# A minibinder against a helix and tail of mRNA interferase

This site on mRNA interferase poses a mixed chemical problem. A helix and the tail that follows it present aliphatic side chains alongside a histidine, acidic groups and open backbone, so a binder has to cover greasy surface without stranding the polar atoms in between. All structures and outcomes here come from computation, and none from experiment.

Target sequence: MVKRGDVYYADLSPVVGSEQGGTRPVLIIQNDIGNRHSPTVIVAAITAKIQKAKLPTHVEAMRKDGFDRDSVILLEQVRTIDKQRLTDKITHLDDELMGKVDHALVISLGLIDL

Starting binder, 73 residues: SKVTLREYKAAMRRMAERGSVSYNRGLSFLAEVQLRGGELTPEEAVRAFRKYAPDGDVAEFERVVAEVMAEMQ

Co-folded model of the target and the binder:
Amino acid sequence: MVKRGDVYYADLSPVVGSEQGGTRPVLIIQNDIGNRHSPTVIVAAITAKIQKAKLPTHVEAMRKDGFDRDSVILLEQVRTIDKQRLTDKITHLDDELMGKVDHALVISLGLIDL
Amino acid sequence: SKVTLREYKAAMRRMAERGSVSYNRGLSFLAEVQLRGGELTPEEAVRAFRKYAPDGDVAEFERVVAEVMAEMQ
């Protein structure tokens, strides 16, 4: 069963317009009740780290965390996808890193304001 | 001795209005307060402020929090 904090490759083809297709890593951020019972999951996009994180919604995830390369989790790039798009599991993030993800989600989803 | 999210939010809003903390830094600090249960002691808050607003003035932060607490009694 897919669990919150799992990182999978997801097949994002076919695409439209400027969307990038192909297999890309995603982080499962949906609660585990939803993960158990829904045909869909809520995910955050992951991209290769080019520079240090520039937004409070970006979380760095390094090779030591189980990634092939140093990466950035983009908590402002949230999608719902069908579970059939998930292919291989890459890793599972530890509680410390998921704490940073939760912090970024609070900001990204407007769960706190000024 | 714990100060609430409501008080820290008022403090961050005031500092952001003065330009002494950026909007993103204020949000980052408040997200930590919320995730830690919606209240922090002043000592915990200074540590969080240093972590999430590292370019901010801690002495000003402490003064503004004290101002807000006095006003919101």

In the starting model, the binder's second helix lies against the target's helix (D102, H103, V106, I107) and tail (L111 to L114). Its first helix also meets the tail, and its third reaches H103. Each mutant is made from the best design so far and compared with it.

## Along the target's tail

L27F enlarges a leucine on the binder's second helix that rests against target I112, D113 and L114. The predicted outlook for binding is strongly negative. The mutant has no reliable docked position, so I can only infer that a rigid ring fits poorly where the leucine sat.

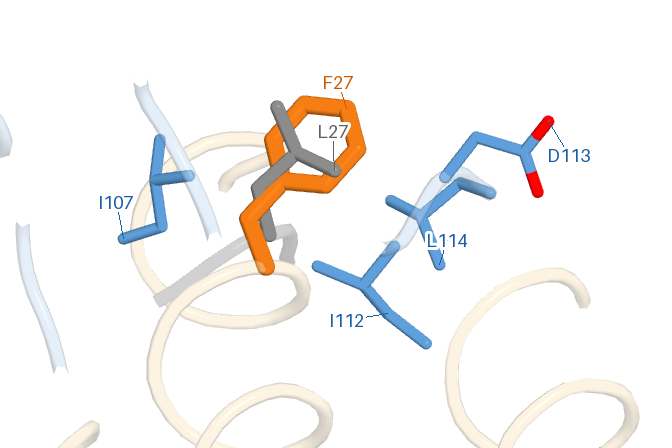
L27F beside target I107, I112, D113 and L114, with the old side chain gray, the new one orange and target residues blue. Each close-up shows one of several predicted models, with close polar atoms joined by dashes; the description keeps to bonds found in a majority of the models.

K9R changes the first-helix lysine that forms a salt bridge with target D113. In silico, it should leave affinity about the same. Arginine keeps the bridge and adds a hydrogen bond to the D113 backbone, which suggests that the shared positive charge matters most. Lysine stays.

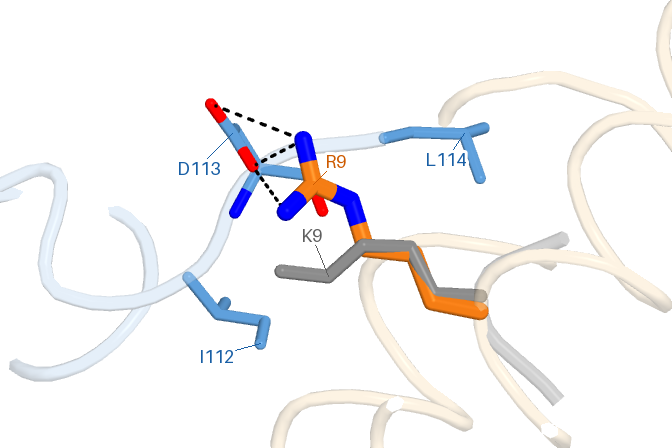
K9R with target I112, D113 and L114.

L27Y puts a phenol in place of the leucine touching target I112, D113 and L114. With it in place, predicted binding falls sharply, and leucine is retained. No dependable complex emerges; as with phenylalanine, the ring's shape may be responsible.

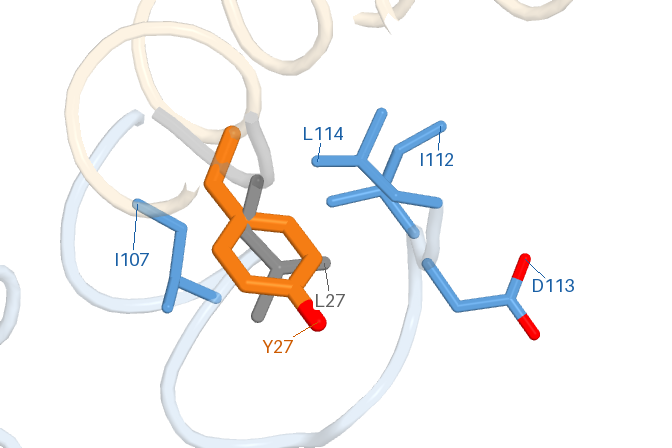
L27Y with target I107, I112, D113 and L114.

L5R replaces a first-helix leucine that leans on target I112. This mutant gives a predicted loss of affinity and is set aside. Its placement is uncertain, but a charged group is plausibly a poor partner for isoleucine.

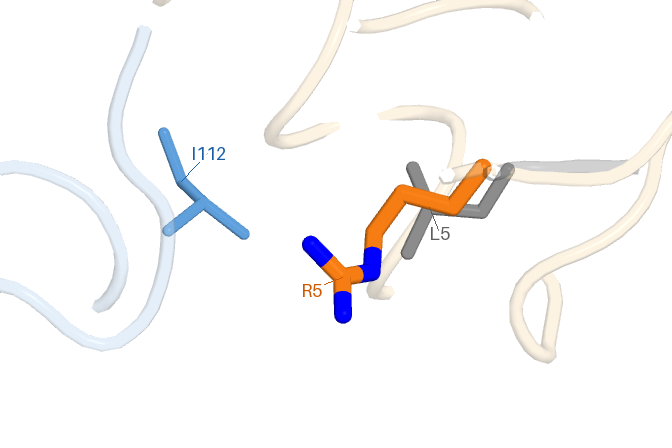
L5R next to target I112.

## Facing the target's helix

A31L enlarges a second-helix alanine that sits against target H103, V106 and I107. Should the binder carry it, affinity is expected to drop steeply. The model cannot place this mutant with confidence, perhaps because the extra bulk holds the helices apart.

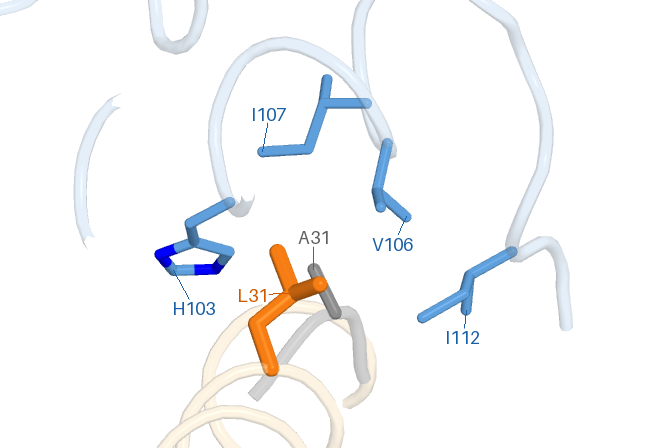
A31L with target H103, V106, I107 and I112.

A31K gives that same alanine's spot, among H103, V106 and I107, a long, charged side chain. The computed outlook is much worse than with alanine. Again there is no trustworthy arrangement to inspect, though crowding and a buried charge could both contribute.

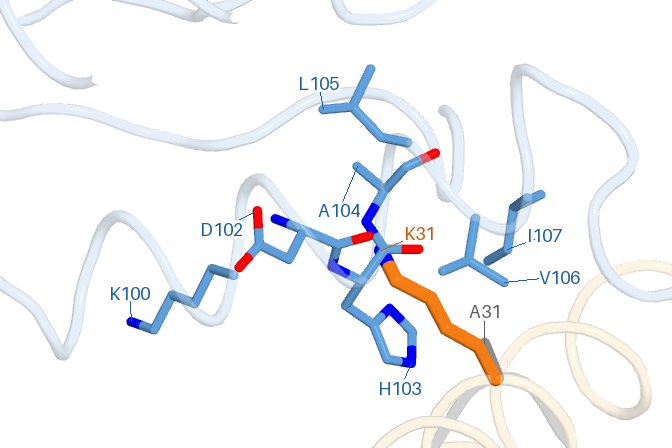
A31K laid onto the earlier design's pose, with target residues including H103, V106 and I107.

A31G removes the methyl group that touches those target residues. In silico, this should lower affinity greatly, and the docking is unresolved. Glycine gives up packing and tends to loosen a helix. Since larger and smaller residues both lose, I read this as a space that fits a methyl group, and alanine stays.

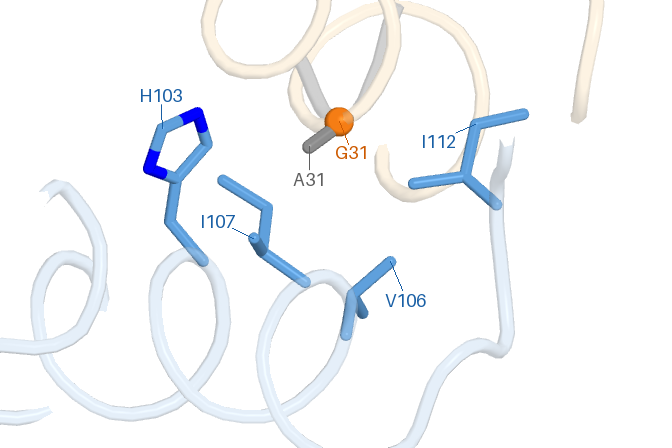
A31G with target H103, V106, I107 and I112.

E32Q neutralizes a second-helix glutamate that only grazes target H103. With the amide in place, modelled binding falls, so glutamate is kept. The mutant has no well-defined pose, and so faint a starting contact does not explain the loss.

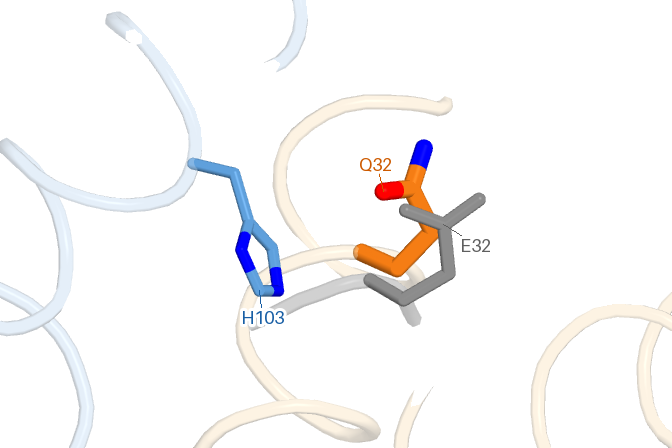
E32Q near target H103.

## Around the tail and its junction with the helix

Q34F replaces a second-helix glutamine that hydrogen-bonds to the backbone of target L111 and touches I112. The mutant shows a predicted gain in affinity and becomes the best design so far. The ring lies against target V106 and L111, and covering these hydrocarbons apparently more than repays the lost hydrogen bond.

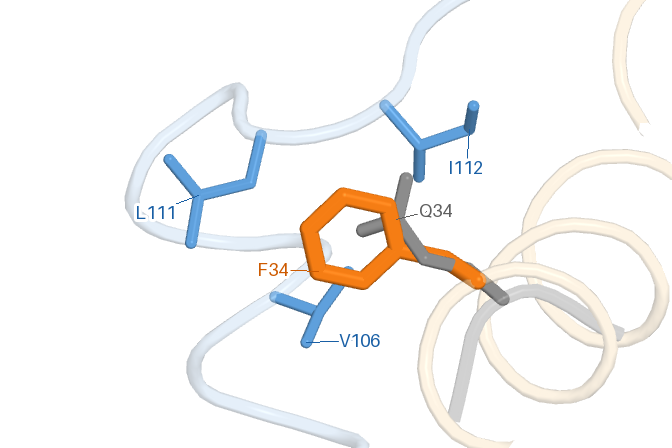
Q34F with target V106, L111 and I112.

K9R, now on the F34 background, again changes the lysine paired with target D113. Should the binder carry it, predicted affinity holds about steady. Arginine retains the salt bridge, lies against D113 and bonds to its backbone, yet the added contacts bring no evident benefit. The replacement is not kept.

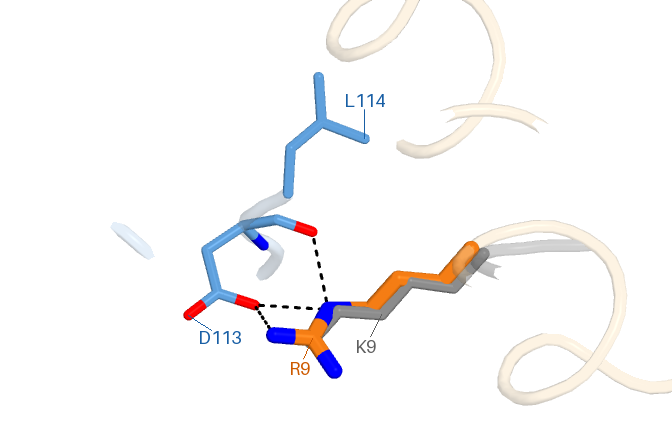
K9R with target D113 and L114.

A16V alters a first-helix alanine that has no persistent contact with the target. The predicted outlook is positive, and V16 joins F34 in the best design so far. Valine merely brushes target L114, but binder M12 now meets L114, and binder K9 bonds to the D113 backbone. The benefit may be indirect, through the way the first helix settles against the tail.

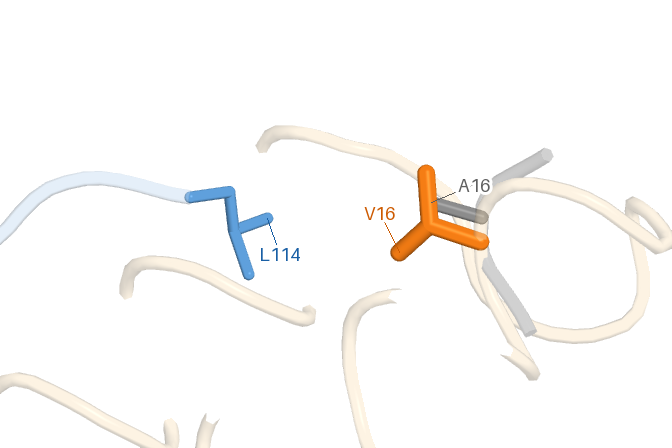
A16V near target L114.

F34Y adds a hydroxyl to the binder ring covering target V106 and L111. In silico, affinity should be essentially unchanged. Tyrosine makes the same contacts, suggesting that the ring does the work, and phenylalanine stays.

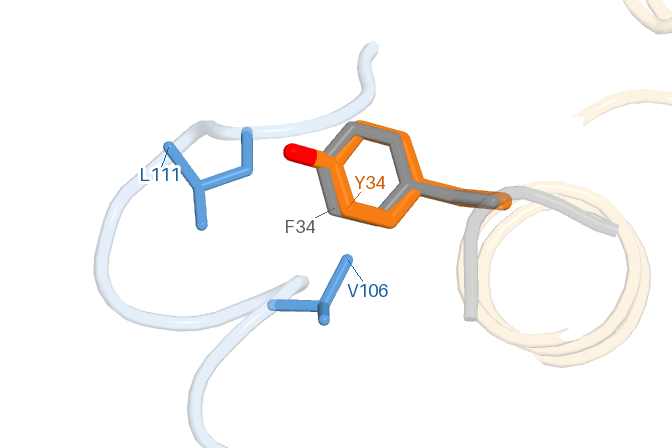
F34Y with target V106 and L111.

L27Y is now made on the design carrying V16 and F34, where the leucine touches target D113 and L114. With tyrosine in place, predicted binding falls a long way, and the mutant is discarded. The new side chain reaches target I107, I112, D113 and L114 and hydrogen-bonds to the I112 backbone. Meanwhile, binder K9 loses its backbone bond to D113, and M12 loses L114. Making room for a ring may distort the fit of the tail, which would agree with the earlier aromatic mutants at this position.

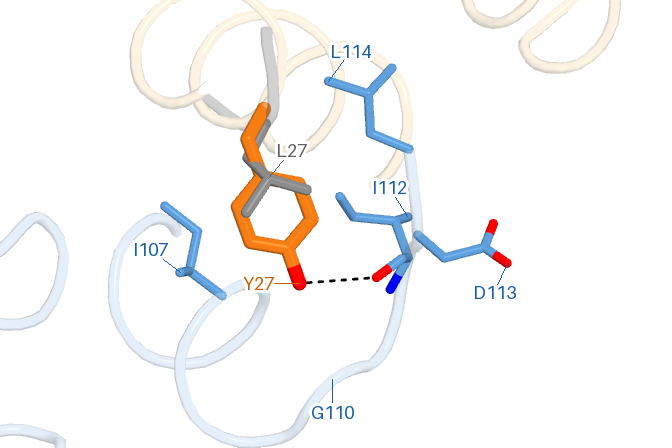
L27Y with target I107, G110, I112, D113 and L114.

R13L replaces a first-helix arginine lying against target L114. The result is a large predicted loss of affinity, so arginine remains. Leucine still touches L114, and the contacts do not account for the difference. One possibility is that the positive charge complements the acidic end of the target chain.

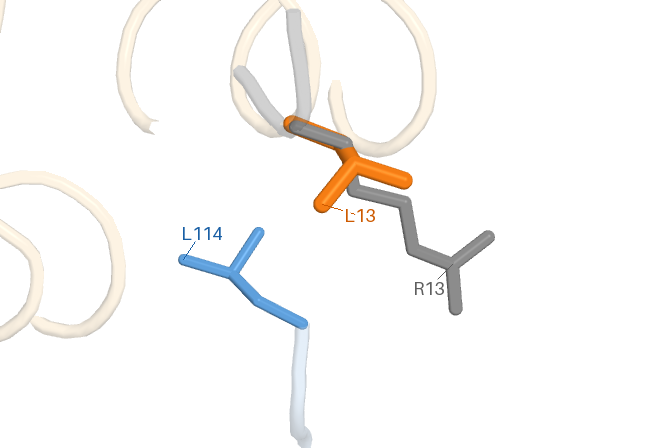
R13L beside target L114.

## The surroundings of H103 and a binder loop

L35I moves the branch point of a second-helix leucine that contacts target D102, H103 and V106. Should the binder carry it, affinity is predicted to fall. Isoleucine keeps H103 and V106 but misses D102, probably because branching nearer the backbone changes its reach. Leucine is retained.

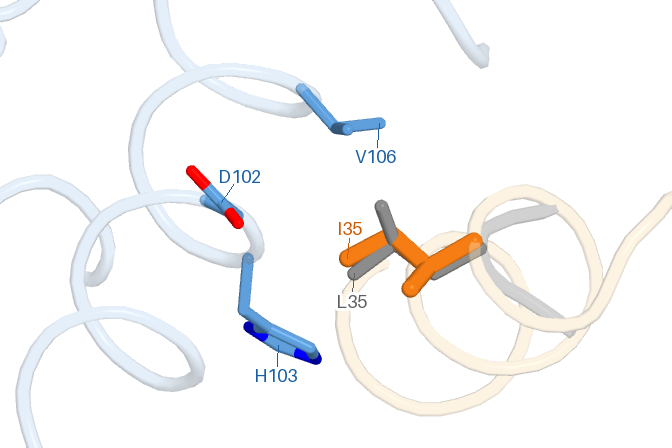
L35I with target D102, H103 and V106.

V21I lengthens a valine in the loop between the binder's first two helices, where it makes no lasting target contact. The computed outlook is favorable, and I21 is carried forward with V16 and F34. Isoleucine also stays off the target. Elsewhere, binder Y52 gains a hydrogen bond to target H103, while the K9 bond to the D113 backbone and the M12 contact with L114 disappear. A shift in the binder's internal packing is conceivable, but no direct contact explains the gain.

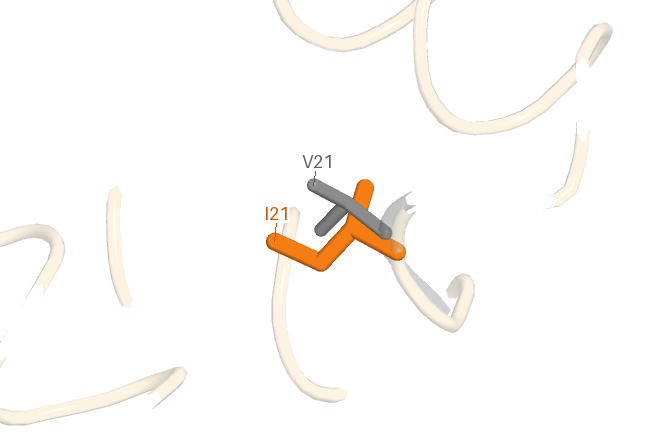
V21I, with no target residue near enough to be drawn.

Y52I replaces the third-helix tyrosine that both rests on target H103 and hydrogen-bonds to it. In silico, this should lower affinity severely, and tyrosine stays. Isoleucine makes no stable target contact, presumably because it lacks both the reach and the hydroxyl.

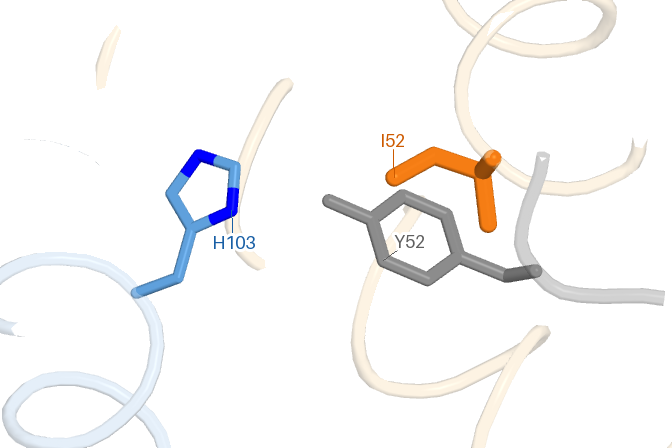
Y52I with target H103.

S28T adds a methyl group to a second-helix serine whose backbone hydrogen-bonds to target H103. With threonine in place, modelled binding drops sharply, so serine is kept. The backbone bond is gone, and threonine only skims H103 and I107. Binder E32 now touches H103 and bonds to it, evidently without compensating. The added branch probably disturbs a close fit around the histidine.

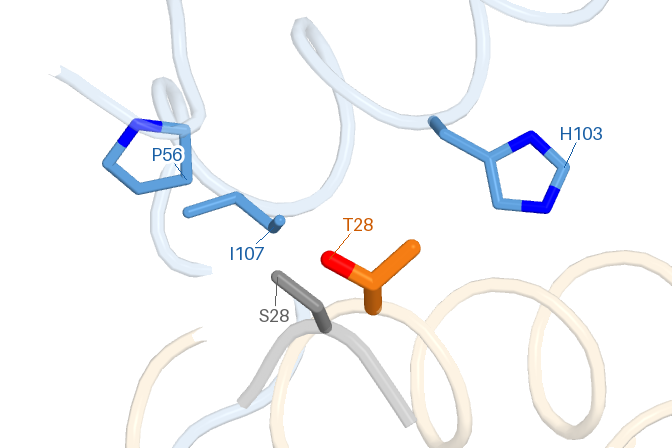
S28T with target P56, H103 and I107.

## The interface as a whole

The best design overall carries A16V, V21I and Q34F. It is predicted to bind far better than the starting design, and its interface is modelled with confidence.

Final sequence: SKVTLREYKAAMRRMVERGSISYNRGLSFLAEVFLRGGELTPEEAVRAFRKYAPDGDVAEFERVVAEVMAEMQ

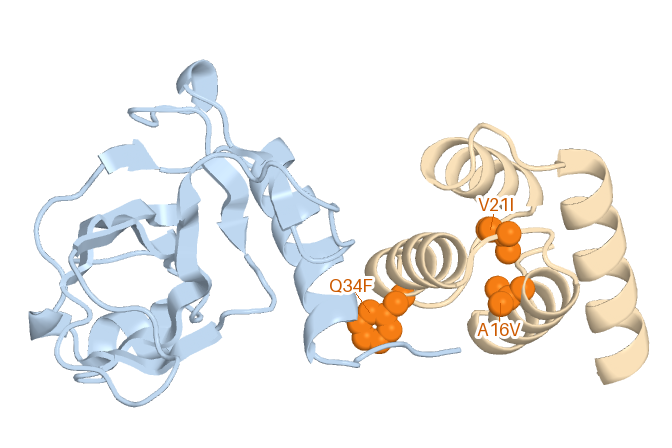
The final complex, with the target pale blue, the binder pale orange and the side chains that differ from the start as orange spheres.

Against the target's helix, the predictions favor small residues at binder positions 28 and 31: serine with its backbone bonded to H103, and alanine against H103, V106 and I107. Around them, they favor L35 reaching D102, glutamate at 32 and Y52 bonding to H103. Position 34 suits an aromatic ring, phenylalanine or tyrosine, over target V106 and L111.

Along the tail, the models prefer leucines at binder positions 5 and 27, either lysine or arginine at 9 opposite D113, and arginine at 13 beside L114. Slightly larger aliphatic residues at 16 and 21 appear to help indirectly. The predictions argue against rings at 27, a change of size at 31, branching next to the backbone at 28 or 35, arginine at 5, and giving up R13, E32 or Y52. Extra contacts alone do not promise better predicted binding here; the side chain also has to fit the space.